# A minibinder against a streptococcal TlpA family protein

The target was a TlpA family protein disulfide reductase from Streptococcus.

Target sequence: MLTSNEGAQVQLSDYKFRPKVVVFWASWCPDCQKELPIIQRLYDKYQDKVDFFMVDIVDGERETLETSHQFLRNQGFTFPVYIDQDLQAFKFFDVKAIPTIFIVDKDGIVKQIYVEQGSEEILSKDLKQLIND

Starting binder sequence: SREERVEEALAIARANFGDDFDPDDEIRAFSWALLLFVLGFTPEEIDAALAEISPEAFERFRRVREEAESGTGPSFAERWAELRRRARRQ

Backbone model:
Amino acid sequence: MLTSNEGAQVQLSDYKFRPKVVVFWASWCPDCQKELPIIQRLYDKYQDKVDFFMVDIVDGERETLETSHQFLRNQGFTFPVYIDQDLQAFKFFDVKAIPTIFIVDKDGIVKQIYVEQGSEEILSKDLKQLIND
Amino acid sequence: SREERVEEALAIARANFGDDFDPDDEIRAFSWALLLFVLGFTPEEIDAALAEISPEAFERFRRVREEAESGTGPSFAERWAELRRRARRQ
Repeated sequence: MLTSNEGAQVQLSDYKFRPKVVVFWASWCPDCQKELPIIQRLYDKYQDKVDFFMVDIVDGERETLETSHQFLRNQGFTFPVYIDQDLQAFKFFDVKAIPTIFIVDKDGIVKQIYVEQGSEEILSKDLKQLIND
Repeated sequence: SREERVEEALAIARANFGDDFDPDDEIRAFSWALLLFVLGFTPEEIDAALAEISPEAFERFRRVREEAESGTGPSFAERWAELRRRARRQ
């Protein structure tokens, strides 16, 4: 059946694929607590041109759905949050530390990886460049 | 179905990477896997797609994860930095 695959292929190869920011984090992590406000400001500025994937690593012990919801509510973050249940993606992608930030171009190529920190200036420069490419 | 998801994953590789896609290129394989993840593929589906497109890429990806988990090899971030250094020399 070629029609649905061809439609998906065309859509995936189009300008509809945008630069992406993928962030692995947890609410208990002090470095994440410093980084997430920076990511929120970038989201506020770039969400119409960049996709944000905020991946909360949930082990069911130190990070639970309840600790995640409570933290997000208290902080007032508005970026979309995705749950990595039982650390499946964290392990699969060999993410050893949090926060870890992947900067991905519109073609899906990882261009930068920032481990445990990324300044607003550096991240903003990356995003501006990828948006204009 | 799982077969449909694997077909979608392969179509994504062609659409986004075209003739430059080489599943044995570690950066491109990782990038493809991460793209699949953000598009909603599960780790199991991504592994199936890796195994389908290149058993060697699948084994390398699995081995990197196992060695990093056991502390006997570099993390992917460390490997990414090394791969970038090699690319600049060429």

Every structure and every effect on binding described here was predicted by computation rather than measured.

## Helix 1 and the central helix 2

The first candidate introduced A15L/R28S/P43R into the starting design, the initial baseline. Binder Ala15 in helix 1 had touched target Gln9, Arg28 in helix 2 had grazed target Ile109, and Pro43 in helix 3 had rested against target Gln88 and Phe92. The combination was predicted to be deleterious. Leu15 met target Phe17 instead, Ser28 stayed marginal, and Arg43 lost Gln88, although no single mutation could be blamed.

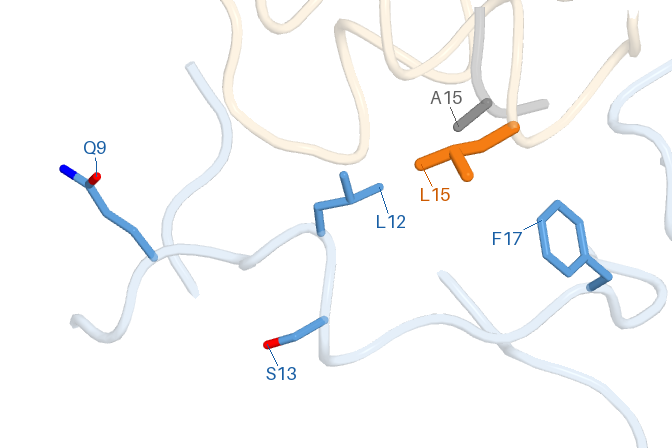
A15L near target Gln9, Leu12 and Phe17, with the old side chain gray, the new one orange and target residues blue. These views use one predicted model apiece and draw its polar contacts as dashes; the discussion ignores those that don't recur across predictions.

S31T/V38L altered helix 2, where Ser31 had touched target Ile109 and hydrogen-bonded to the backbone of target Val110, and Val38 had met target Phe53. Predicted affinity was far lower. Thr31 bonded to the target's Gly108 backbone instead, Leu38 added target Val22, and binder Phe37 lost target Val55. The extra bulk may have shifted the helix.

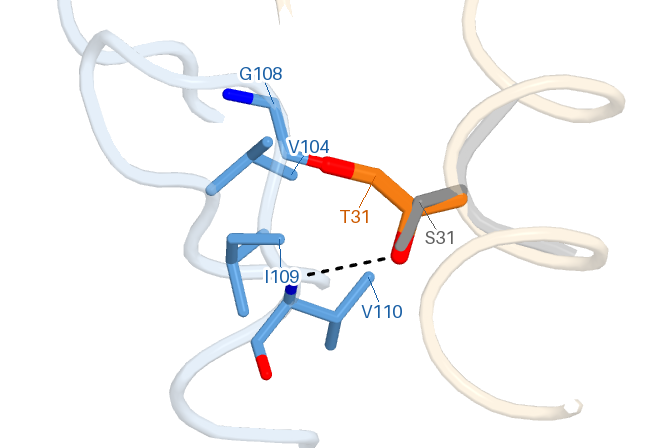
S31T beside target Gly108, Ile109 and Val110.

## Helix 5 and the flanking contacts

In F61M/A77I/A81R, the helix 4 residue Phe61 had contacted target Phe92. In helix 5, Ala77 had only brushed target Ile113 and Val115, and Ala81 had no steady partner. This candidate scored above the baseline and replaced it. Ile77 settled against Ile113, Arg81 reached the fringe of that strand, and Met61 made no steady contact. A larger nonpolar residue at position 77 plausibly filled a gap, but its effect was not isolated.

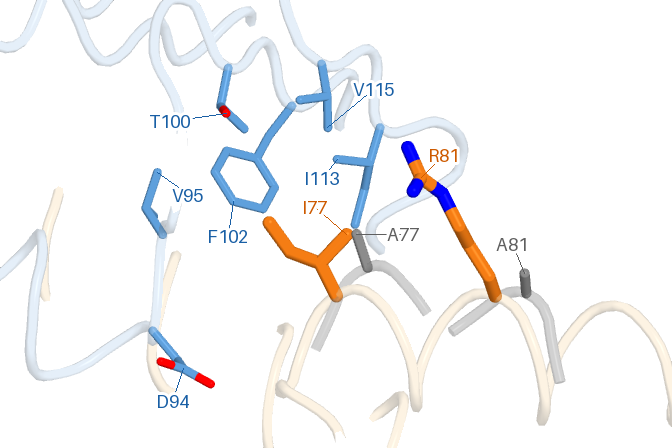
A77I and A81R with target Phe102, Ile113 and Val115.

F17Y/F76P replaced two binder phenylalanines. Phe17 had lain along the target loop from Asp107 to Ile109, while Phe76 in helix 5 had touched target Phe93 and Asp94, its backbone bonding to the latter. The pair was predicted to stabilize the complex and was carried forward. Tyr17 gained a hydrogen bond to the target's Gly108 backbone. Pro76 kept both neighbors but, lacking an amide hydrogen, lost its bond. Either the new hydroxyl or proline's rigidity may have helped.

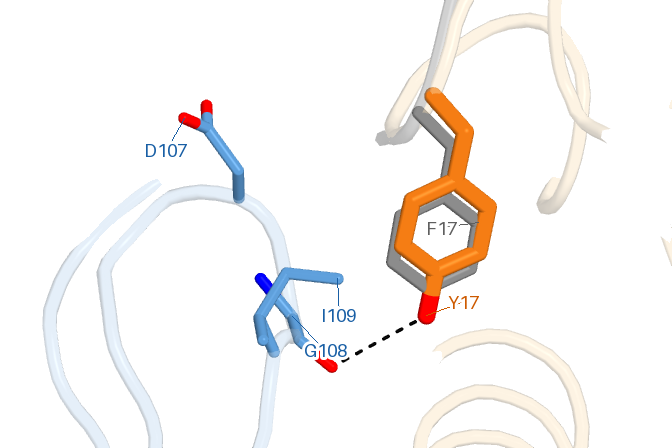
F17Y against target Asp107, Gly108 and Ile109.

## The hydrophobic center and its rim

Next came L35Q/F37M/R84G. Binder Leu35 had touched target Tyr15 and Lys20, Phe37 had sat among target Leu2, Phe24, Val55, Ala89 and Phe93, and Arg84 in helix 5 had bonded to the target's Lys111 backbone. The candidate scored far below the baseline. Gln35 left its partners, Met37 no longer reached Leu2 or Val55, and Gly84 disengaged. Lost nonpolar burial and the missing bond could both have contributed.

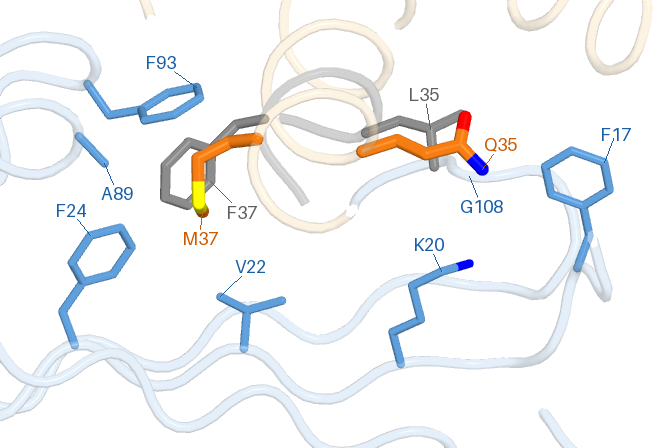
F37M and L35Q among target Lys20, Phe24, Ala89 and Phe93.

S70R changed a helix 4 serine that had no steady contact with the target. It was predicted to be neutral and was not retained. Arg70 found no partner either, suggesting that this position lay outside the interface.

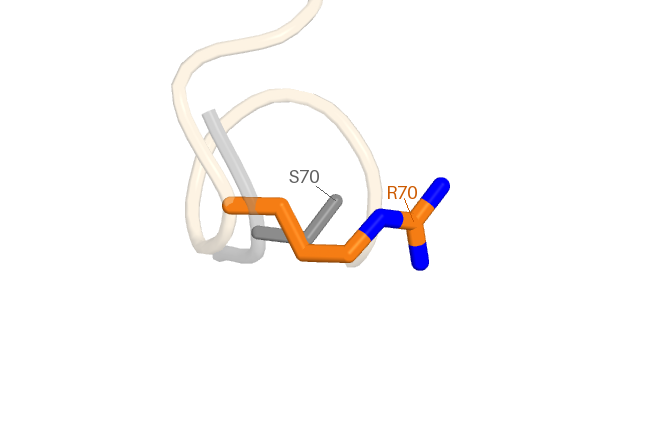
S70R, with no target residue close enough to be drawn.

S31E/V38F returned to helix 2, with Ser31 bonded to the target's Val110 backbone and Val38 against target Val22 and Phe53. These mutations were predicted to destabilize the complex. Glu31 kept the bond, but Phe38 traded Phe53 for target Leu2, which binder Phe37 lost, and binder Phe30 left Val110. The larger side chains seemingly displaced their neighbors.

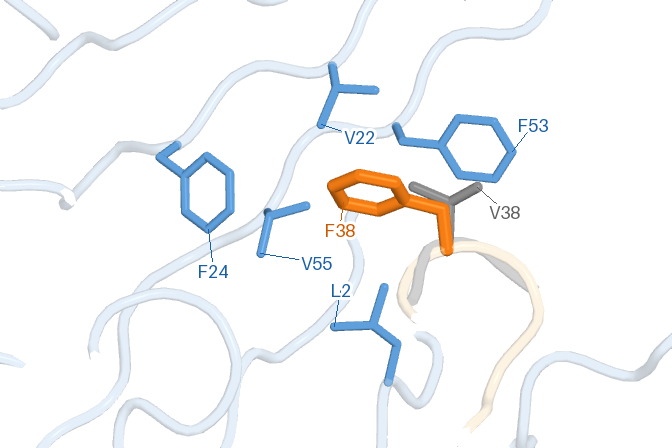
V38F near target Leu2, Val22 and Phe53.

E8W/N16F placed aromatic rings in helix 1. Glu8 had touched target Leu12, and Asn16 had hydrogen-bonded to target Tyr15 while contacting target Phe17 and Asp107. Predicted affinity fell. Trp8 only skimmed target Ser4 and Asn5, and Phe16 met target Leu12, Tyr15, Lys16 and Asp107 without the bond. Added nonpolar surface apparently did not compensate for the interactions it replaced.

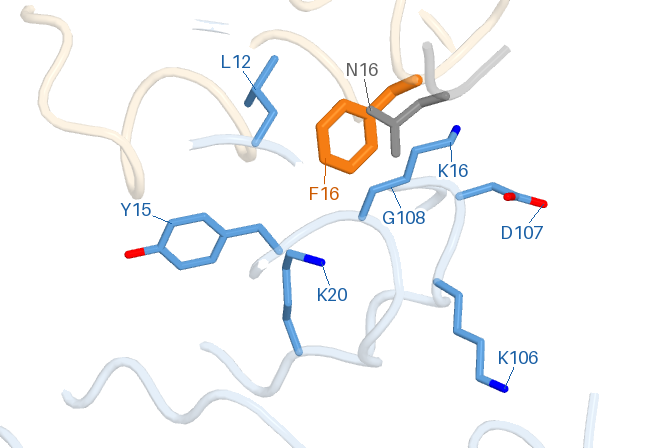
N16F with target Leu12, Tyr15, Lys16 and Asp107.

L34S/F37Y/L39V reworked the nonpolar face of helix 2. Leu34 had contacted target Phe93 and Phe102, Phe37 had filled the pocket beside target Phe24, and Leu39 had touched target Leu12 and Tyr15. The result scored below the baseline. Tyr37 gained a hydrogen bond to target Asp84 but lost target Val55, Ser34 remained against both rings, and Val39 made only glancing contact. Placing hydroxyls in oily surroundings may have cost more than the bond returned.

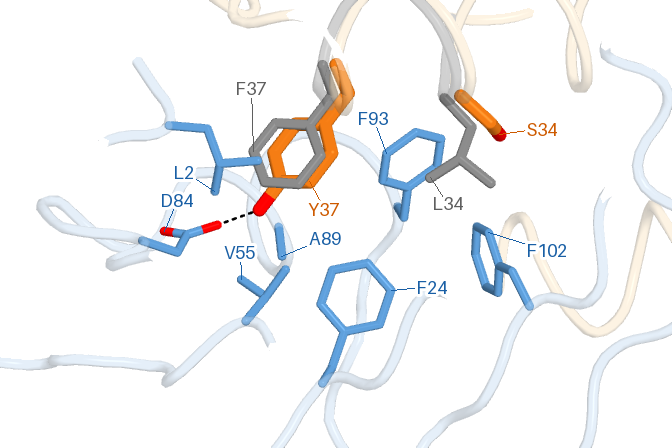
F37Y and L34S among target Phe24, Asp84, Phe93 and Phe102.

Before E8F/L35F/R84K, binder Glu8 had met target Leu12, Leu35 had lain against target Tyr15 and Lys20, and Arg84 had bonded to the target's Lys111 backbone. The set was predicted to be strongly deleterious. Each new residue kept those partners, so the direct contacts did not explain the drop. Binder Ala15 and Asn16 lost target Phe17 and Tyr15, respectively, hinting at a disturbed helix 1.

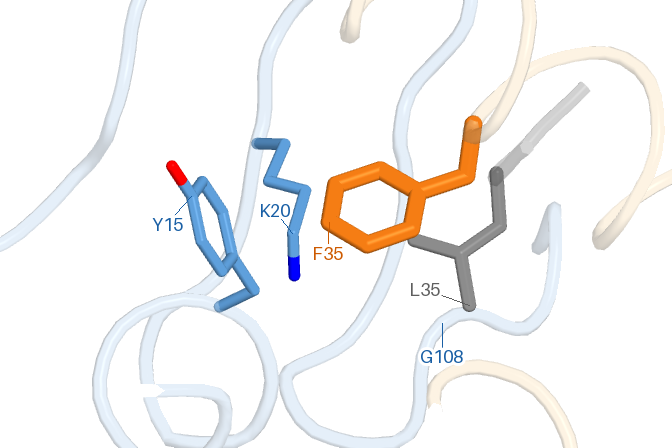
L35F beside target Tyr15, Lys20 and Gly108.

F37A/R65A shortened binder Phe37, in the nonpolar pocket, and Arg65, which had reached target Phe92 from helix 4. Predicted affinity was lower. Ala37 retained only target Phe93, and Ala65 had no steady contact. An underfilled pocket was a likely cause, though uncovering Phe92 may also have mattered.

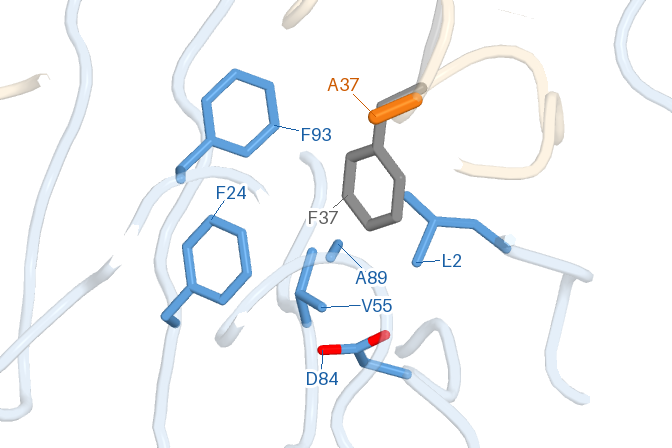
F37A among target Leu2, Phe24, Val55, Ala89 and Phe93.

## Helix 2 between the Val110 loop and the aromatic patch

S31G removed the side chain of the binder serine that had touched target Ile109 and bonded to the Val110 backbone. It scored about level with the baseline, which stayed unchanged. Gly31 hardly engaged the loop, while binder Leu34 gained target Val22 and Phe37 shifted its contacts toward target Gln88 and Phe92. The hydrogen bond thus appeared dispensable, perhaps because the helix could resettle.

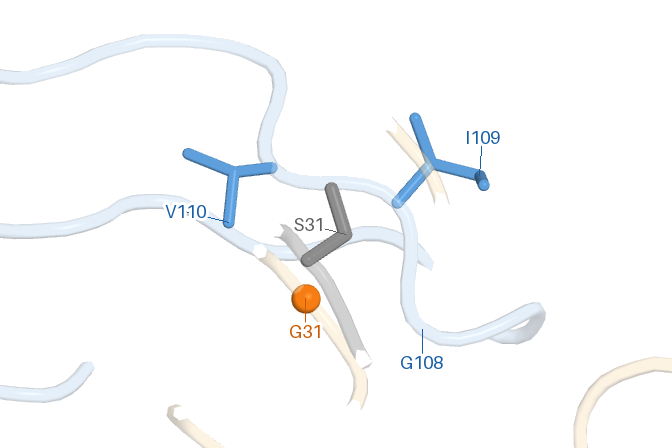
S31G next to target Gly108, Ile109 and Val110.

L34F/L35I/R84A changed the binder leucine facing target Phe93 and Phe102, the leucine facing target Tyr15 and Lys20, and the arginine bonded to target Lys111. The mutations were predicted to be deleterious. Phe34 added target Leu2, Val22, Phe53 and Val55 but left Phe102, and Ile35 kept its partners. Ala84 lost the Lys111 bond, and binder Tyr17 lost its bond to target Gly108. Broader contact at the center seemingly did not offset losses at the rim.

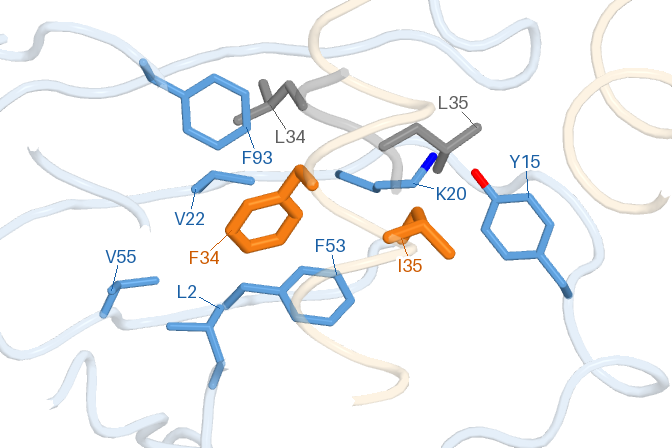
L34F and L35I with target Tyr15, Lys20, Val22, Phe53 and Phe93.

L34K/P76F put a charge where binder Leu34 had met target Phe93 and Phe102, and restored phenylalanine where Pro76 had touched target Phe93 and Asp94. Predicted affinity dropped sharply. Lys34 abandoned Phe102 and bonded to the target's Phe92 backbone, while Phe76 regained the backbone bond to Asp94 but lost Phe93. The cost of stripping water from a charge in an aromatic patch was a plausible, though unisolated, cause.

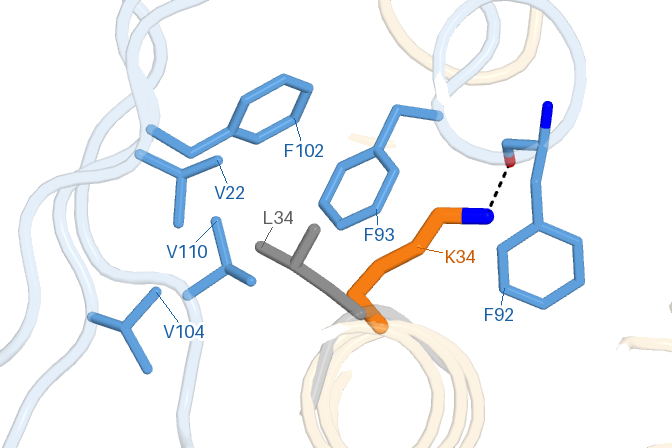
L34K near target Phe92, Phe93 and Phe102.

F37V/I77T reduced the binder's pocket residue Phe37 together with Ile77, which in this baseline had contacted target Val95, Phe102 and Ile113. The pair was predicted to destabilize the complex. Val37 reached only target Leu2 and Phe93, and Thr77 lost Val95. Both probably buried less nonpolar surface.

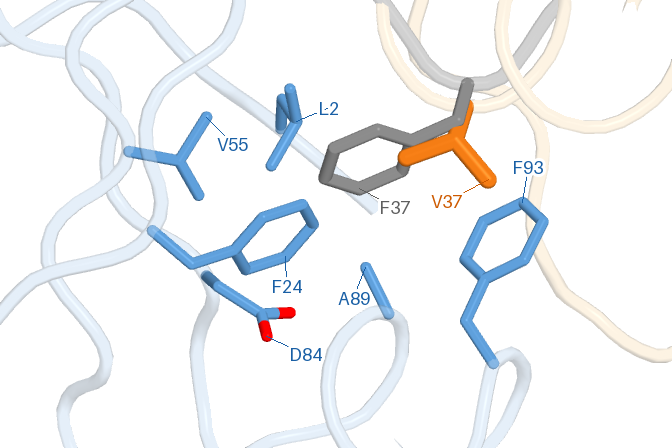
F37V among target Leu2, Phe24, Val55 and Phe93.

N16E/L34Y/I77T spanned three helices. Binder Asn16 had bonded to target Tyr15 beside Asp107, while Leu34 and Ile77 had both leaned on target Phe102. This candidate scored far below the baseline. Its position on the target could not be predicted reliably, leaving no contacts to interpret. Repulsion between Glu16 and target Asp107, or crowding by Tyr34, remained conjecture.

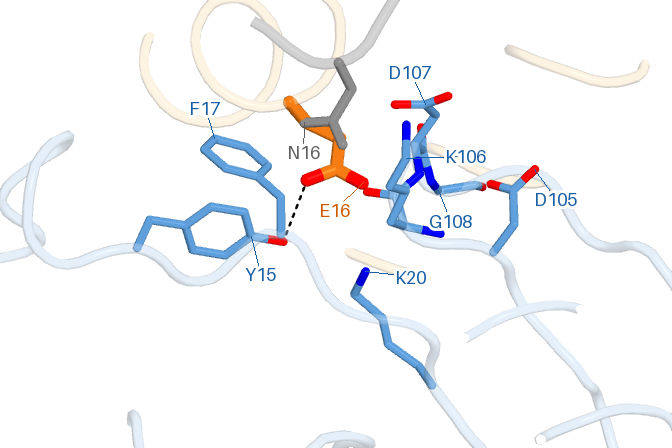
N16E with target Tyr15, Phe17, Lys20 and Asp107.

S31A deleted only the hydroxyl of binder Ser31, the residue bonded to the target's Val110 backbone and touching Ile109. It was predicted to be strongly deleterious. Ala31 merely grazed the loop, and helix 1 lost contacts with target Leu12 and Phe17 and its bond to Tyr15. Since glycine had been tolerated, the missing Val110 bond was an insufficient explanation. Perhaps a methyl group could neither bond nor allow the helix to resettle.

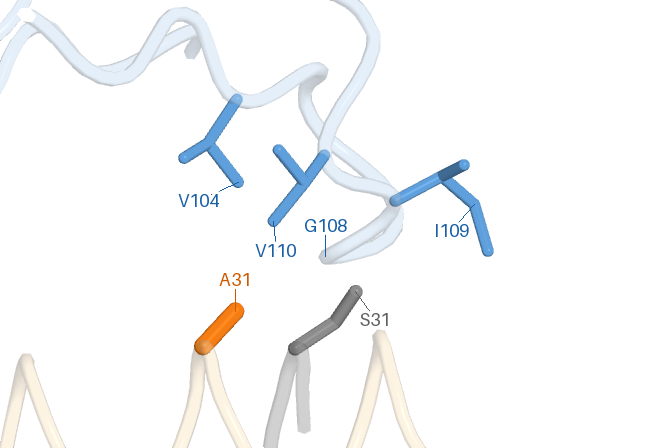
S31A beside target Gly108, Ile109 and Val110.

## The edge from Gln88 to Asp94

D47E/P76E lengthened Asp47 in helix 3, which had brushed target Phe92, and replaced Pro76, which had rested on target Phe93 and Asp94. Predicted affinity declined. Yet Glu47 made fuller contact with Phe92, and Glu76 kept both neighbors and added a backbone bond to Asp94. These contacts did not explain the result; repulsion from Asp94 or lost proline rigidity might have.

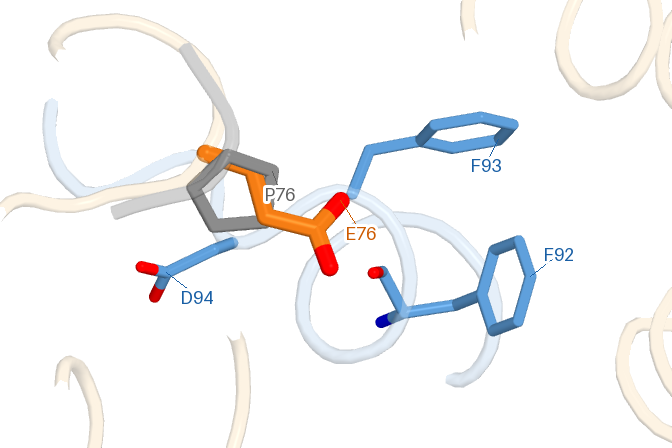
P76E near target Phe92, Phe93 and Asp94.

P43A replaced the helix 3 proline that had lain against target Gln88 and Phe92. The mutation was predicted to be beneficial and entered the baseline. The Ala43 backbone hydrogen-bonded to Gln88, and binder Ala33 gained Phe92, while Phe37 exchanged its packing against target Leu2 and Val55 for Gln88 and Phe92. Freeing a backbone amide probably helped. Arg43 had formed no such bond in the first candidate, so small size or the surrounding sequence may also have mattered.

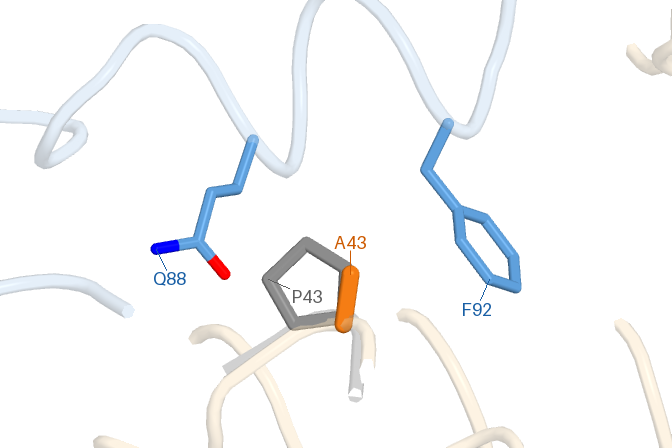
P43A beside target Gln88 and Phe92.

## The interface as a whole

The best design carried F17Y/P43A/F61M/F76P/A77I/A81R. Its predicted affinity was far higher than that of the starting design, and its interface was modelled with confidence. In this complex, binder Met61 touched target Phe92, and Arg81 bonded to the target's Ile113 backbone.

Final binder sequence: SREERVEEALAIARANYGDDFDPDDEIRAFSWALLLFVLGFTAEEIDAALAEISPEAFERMRRVREEAESGTGPSPIERWRELRRRARRQ

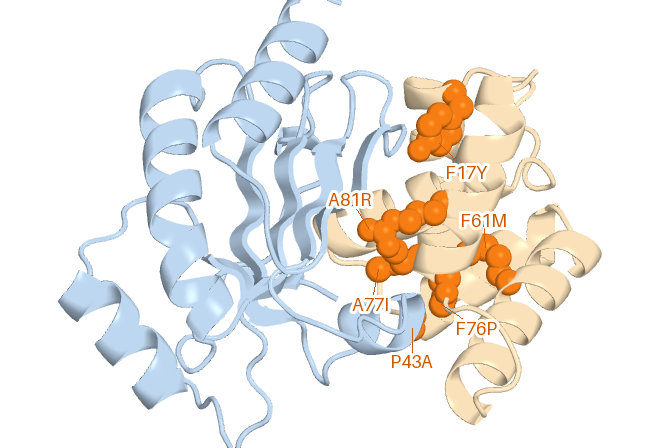
The final complex, with the target pale blue, the binder pale orange and the side chains that differ from the start as orange spheres.

The predictions favored a nonpolar helix 2 over the target's aromatic surface: binder Phe30 and Leu34 against target Phe93 and Phe102, Phe37 against target Ala89 and Phe93, and a compact Val38 against target Phe53. Binder Leu35 and Leu39 covered target Tyr15, while Ile77 and Trp80 extended the nonpolar contact to target Ile113.

Around this center, the favored design offered hydrogen bonds from Asn16 to target Tyr15, and from Tyr17, Ser31, Arg81 and Arg84 to the target backbone. It held proline at position 76 and alanine at 43, the only gain traced to a single mutation.

The predictions argued most directly against alanine at binder position 31, where serine or glycine served. Evidence from combined mutations also disfavored smaller residues at 37, polar or aromatic ones at 34, added bulk at 38, and replacement of Asn16, Leu35 or Arg84. Overall, they favored filling gaps and supplying hydrogen bonds while keeping the central side chains nonpolar and closely fitted.